Side-chain replacements in a nanobody against RibT

The target is the riboflavin biosynthesis protein RibT from Sinobaca: MFMKFKPAQRKIAMGLLSYTPEEKSIKLLLETVQKYETESSWELFLWKEKEDIVGVIGIVNETENTVRLQHLCINPSYRGEGLGRKMVEVMQQRLQKNMVPSDAVKSFLESCQQEETQST

The starting nanobody, numbered sequentially along its chain: QVQLVESGGGLVQPGGSLRLSCAASGFTISSADMYWVRQAPGKGPEWLSHMEGGSGTTKYTDSVKGRFTISRDNAKNTLYLQMNSLKPDDTAVYYCVALVLHGIPPVYWGQGTQVTVSS

All structures and binding outcomes here are computed predictions, not laboratory measurements.

1. The mutant with I to L at position 104 and P to G at position 105 is predicted to bind far worse than the baseline, our starting design. In the nanobody's CDR3, I104 only grazes target Y19 and N75, while P105 rests against target G15 and Y19. The mutant cannot be placed reliably, perhaps because glycine gives up proline's packing surface and stiffness.

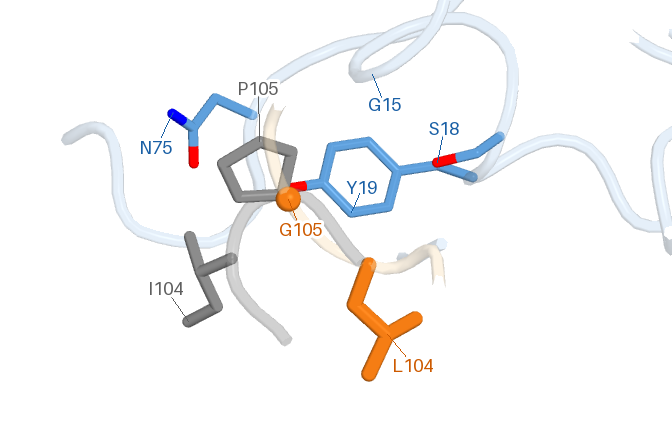
I to L at 104 and P to G at 105 near target G15 and Y19, with old side chains gray, new ones orange and target residues blue. In every panel, a dashed line is a polar contact in that particular model; some don't hold up in repeat predictions, and the text doesn't count them.

2. My read on I to R at position 104 and P to L at position 105 is a large predicted loss in affinity. No dependable binding geometry emerges. Leucine is hydrophobic but does not constrain the loop as proline does, though the new charge at 104 could equally be responsible.

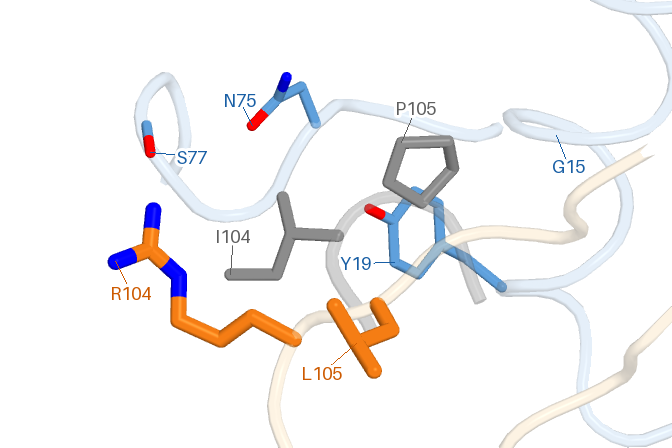
I to R at 104 and P to L at 105, overlaid on the baseline pose near target G15, Y19 and N75.

3. With L to K at position 101 and P to T at position 106, both in CDR3, the predicted binding ranks far below the baseline. L101 has no lasting target contact, whereas P106 lies against target S18 and Y19. Disturbing that packing is one possible cause, but the mutant's placement is too uncertain to tell.

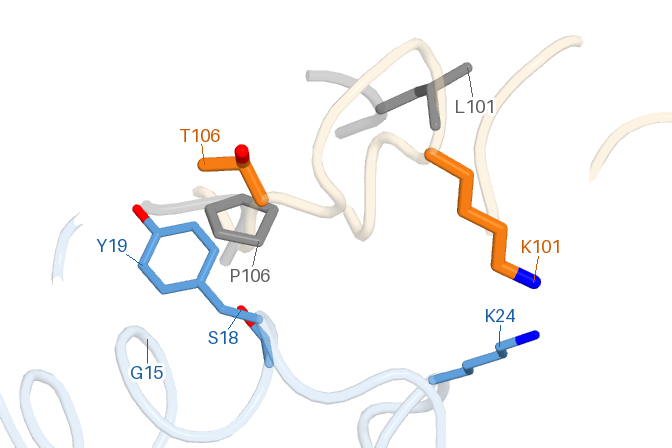
L to K at 101 and P to T at 106, with target S18, Y19 and K24.

4. With Y to M at position 35 and V to W at position 97, the modelled interaction suffers badly. In the baseline, Y35 of CDR1 packs against target S25 and I26 and hydrogen-bonds to the I26 backbone, and V97 of CDR3 also meets I26. The mutant has no convincing arrangement. Methionine lacks tyrosine's hydroxyl, and tryptophan may crowd the site.

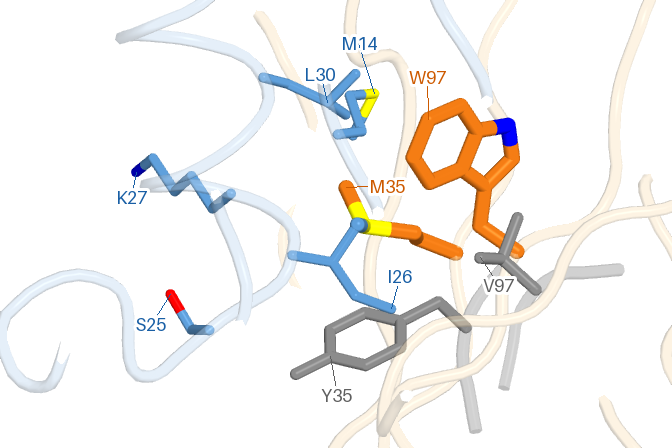
Y to M at 35 and V to W at 97 around target S25 and I26.

5. For L to F at position 99 and P to E at position 106, predicted binding deteriorates sharply. L99, in CDR3, just brushes the target loop at K24 and S25. Phenylalanine offers more surface, while glutamate puts a charge where proline met target S18 and Y19. Without a trustworthy complex, their effects cannot be separated.

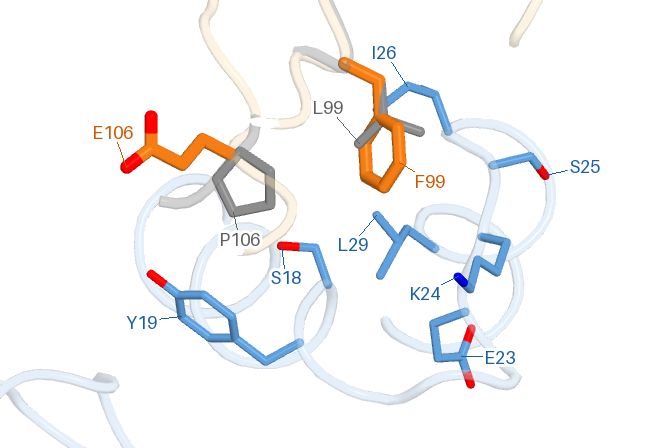
L to F at 99 and P to E at 106, overlaid on the baseline pose near target S18, Y19, K24 and S25.

6. As I see it, L to R at position 99 with P to G at position 105 is a heavy predicted loss for binding. The nanobody finds no clear placement. Arginine may be unwelcome beside the positive target K24, and glycine again removes the ring that met target G15 and Y19.

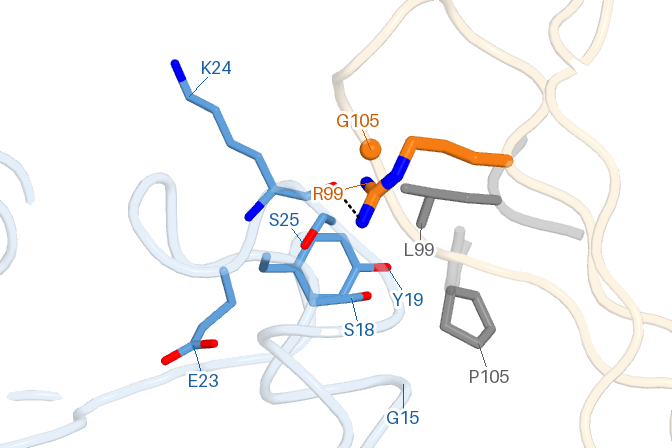
L to R at 99 and P to G at 105, with target G15, Y19 and K24.

7. The mutant with Y to M at position 35 and L to Y at position 99 is expected to bind much more weakly. Its geometry is uncertain, so we cannot see whether the new ring reaches target K24 and S25. As in mutant 4, losing Y35's hydrogen bond to target I26 is a plausible cost.

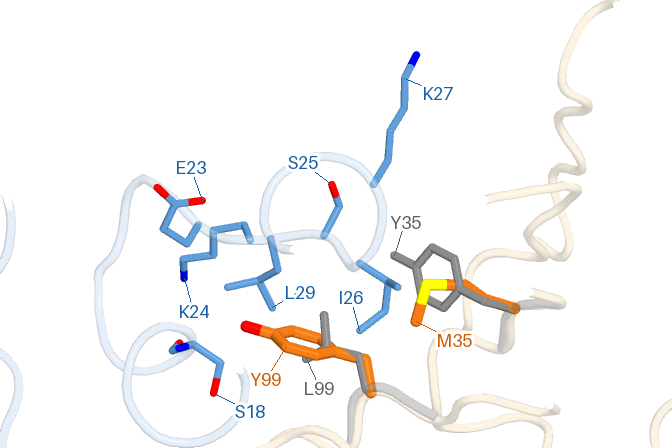
Y to M at 35 and L to Y at 99, overlaid on the baseline pose near target K24, S25 and I26.

8. I read Y to F at position 35 with P to L at position 106 as a steep drop in predicted affinity. Phenylalanine keeps the ring that met target S25 and I26 but lacks the hydroxyl. That may matter, although the packing of P106 on target S18 and Y19 is also altered and no credible complex results.

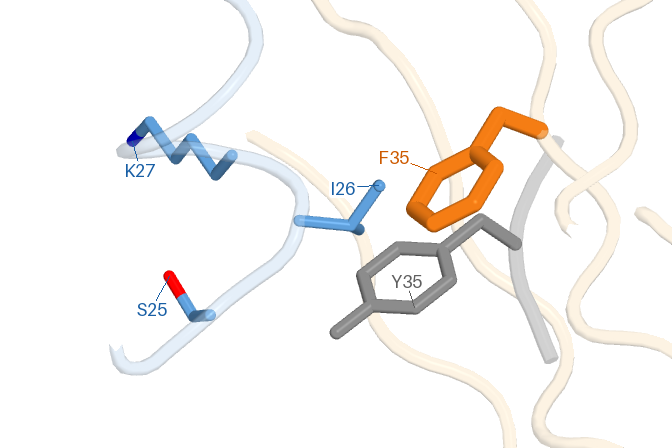
Y to F at 35 beside target S25, I26 and K27.

9. With Y to W at position 35 and P to Y at position 105, predicted binding falls well below the baseline. Both replacements add bulk where the nanobody already fits against the target, at S25 and I26 and at G15 and Y19 respectively. Crowding could explain the lack of a settled position, and the starting design remains the baseline.

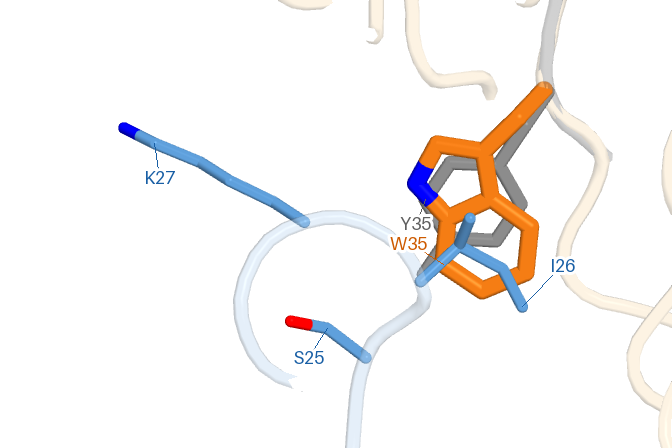
Y to W at 35, overlaid on the baseline pose beside target S25, I26 and K27.

10. With L to F at position 99 and V to I at position 107, the modelled interaction benefits. F99 packs against target S18, K24 and S25, where leucine only skimmed the last two. In CDR3, I107 keeps valine's contact with target I26 and adds the helix residues M14 and S18. The larger nonpolar side chains seem to fill spare room, outweighing the contacts that P105 loses with target G15 and P106 with target S18. F99 also appeared in mutant 5, so its accompanying replacement evidently matters. This pair is carried forward as the new baseline.

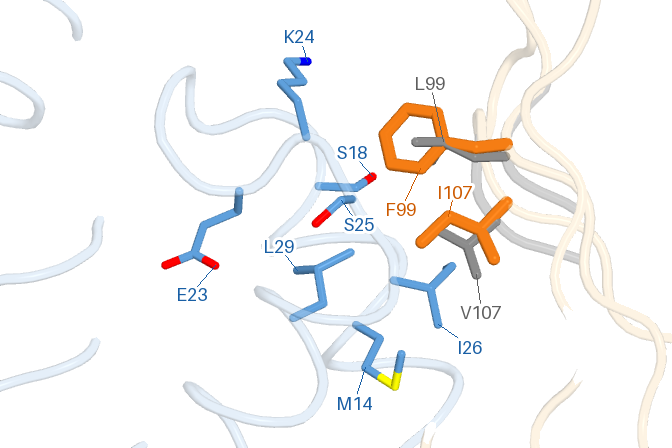
L to F at 99 and V to I at 107, with target M14, S18, K24, S25 and I26.

11. For V to D at position 100 and P to S at position 106, both in CDR3, predicted binding improves. Position 100 has no lasting target contact before or after, and serine gives up proline's contact with target Y19. The gains come nearby: I104 now packs against target Y19, and P105 against target S18 and Y19. The loop may settle differently, though neither replacement can be credited alone. Position 106 can therefore do without proline, at least in this background. Both replacements join the baseline.

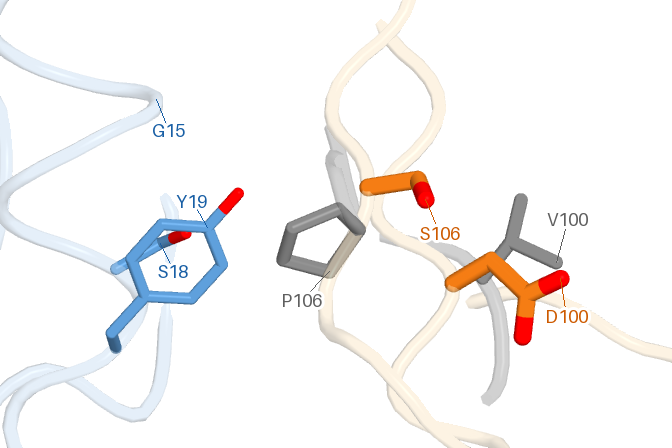
V to D at 100 and P to S at 106, with target G15, S18 and Y19.

12. To my eye, Y to Q at position 35 with F to Y at position 99 is a predicted loss for binding. Y99 keeps all that F99 touches in the current baseline (target S18, K24, S25, I26 and L29) and adds a hydrogen bond to the backbone of target E23. Q35 still meets target I26 but loses the hydrogen bond and the contact with S25. The cost at 35 seems to exceed any gain at 99.

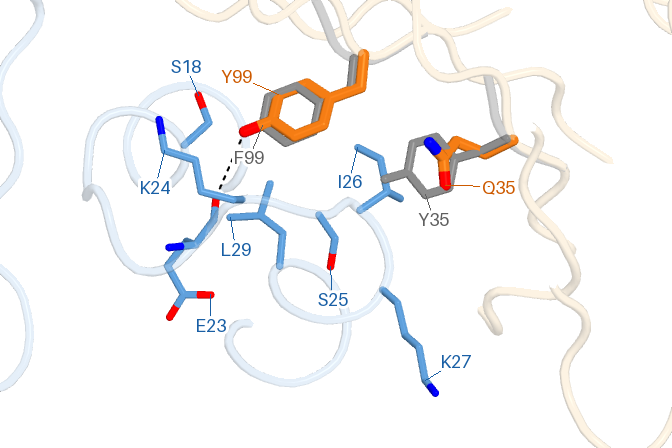
Y to Q at 35 and F to Y at 99, with target E23, S25, I26 and L29.

13. The mutant with Y to L at position 35 and I to M at position 104 is predicted to bind far worse. Leucine's side chain cannot hydrogen-bond to target I26, and flexible methionine may fit less well where I104 now lies against target Y19 and P76. The complex is too uncertain to test either idea.

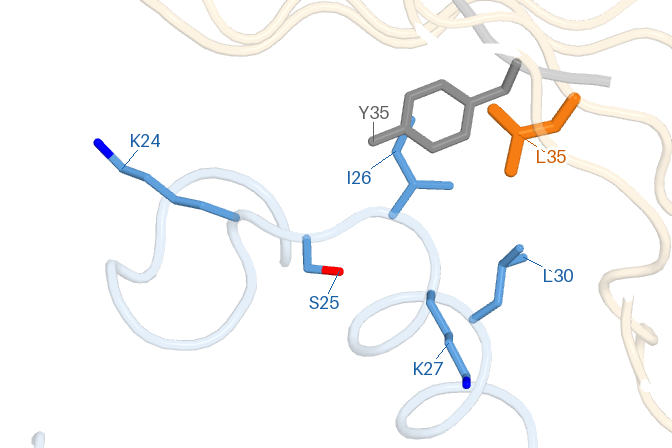
Y to L at 35 near target S25, I26 and K27.

14. My reading of Y to L at position 35 and F to P at position 99 is a major loss in computed affinity. No reliable arrangement appears. Both aromatic rings beside target S25 and I26 are gone, and proline may also distort CDR3.

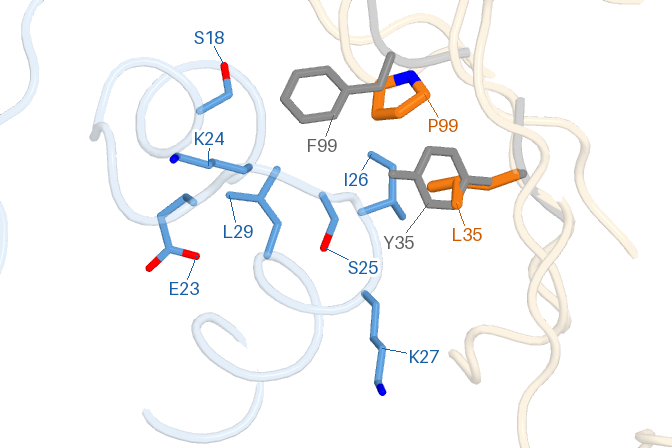
Y to L at 35 and F to P at 99, overlaid on the baseline pose near target S25, I26 and L29.

15. With L to I at position 101 and I to Q at position 107, predicted binding ranks far beneath the baseline. Position 101 loses only a glancing contact with target K24. Q107 keeps target M14 and gains a hydrogen bond to the backbone of target K11, but no longer meets target I26. Nanobody I104 also leaves target Y19 and P76. A new hydrogen bond apparently does not repay the lost hydrophobic packing.

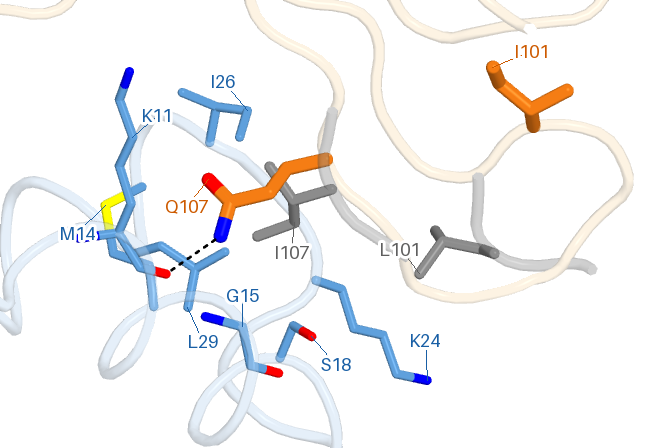
L to I at 101 and I to Q at 107, with target K11, M14, K24 and I26.

16. With Y to H at position 35 and F to S at position 99, the modelled interaction suffers greatly. Both smaller side chains keep only target I26, so the backbone hydrogen bond and the broad contact of F99 disappear. Framework W47 gains target I26, but I104 loses target Y19 and P76, and P105 loses target S18. Shrinking these central residues seems to loosen CDR3's hold too.

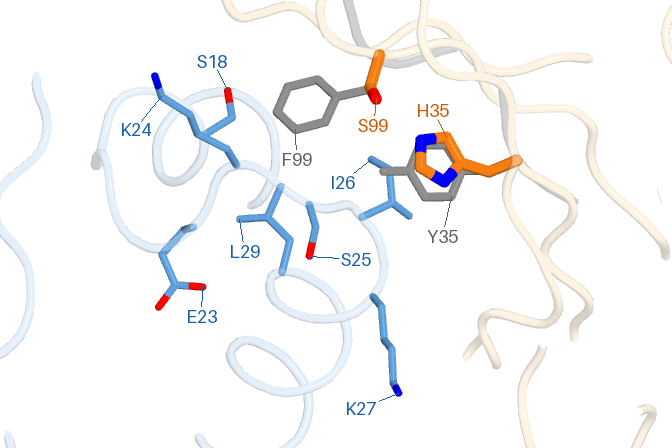
Y to H at 35 and F to S at 99, with target S18, K24, S25, I26 and L29.

The best design is mutant 11, which is predicted to bind far better than the start and has a confidently modelled interface. It carries L to F at position 99, V to D at position 100, P to S at position 106 and V to I at position 107.

Its sequence is: QVQLVESGGGLVQPGGSLRLSCAASGFTISSADMYWVRQAPGKGPEWLSHMEGGSGTTKYTDSVKGRFTISRDNAKNTLYLQMNSLKPDDTAVYYCVAFDLHGIPSIYWGQGTQVTVSS

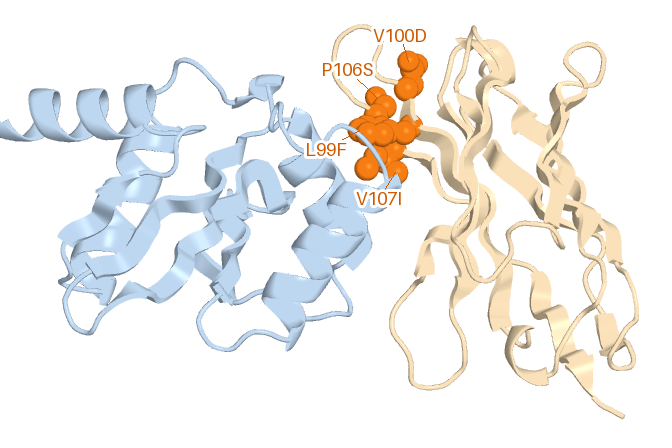
The final complex, with the target pale blue, the nanobody pale orange and side chains that differ from the start as orange spheres.

The predictions favor a binder that surrounds target I26 with Y35, V97, F99 and I107. Position 35 appears to need tyrosine, which combines packing with a backbone hydrogen bond; every mutant lacking it fares worse, although each carries a second replacement. Position 99 suits an aromatic ring reaching from target S18 across the K24 and S25 loop to L29, and 107 suits a branched hydrophobic side chain between target M14 and I26. I104 and P105 cover target Y19, while 100 and 106 can be polar, at least together.

The unchanged framework supplies the rest: V37 meets target L30, P45 meets target R10 and L30, W47 meets target K27, and W109 meets target K11 and M14. With the caution that all replacements come in pairs, the predictions argue against replacing Y35 or P105, shrinking F99, enlarging V97 to tryptophan, or trading the hydrophobic packing at 107 for a hydrogen bond.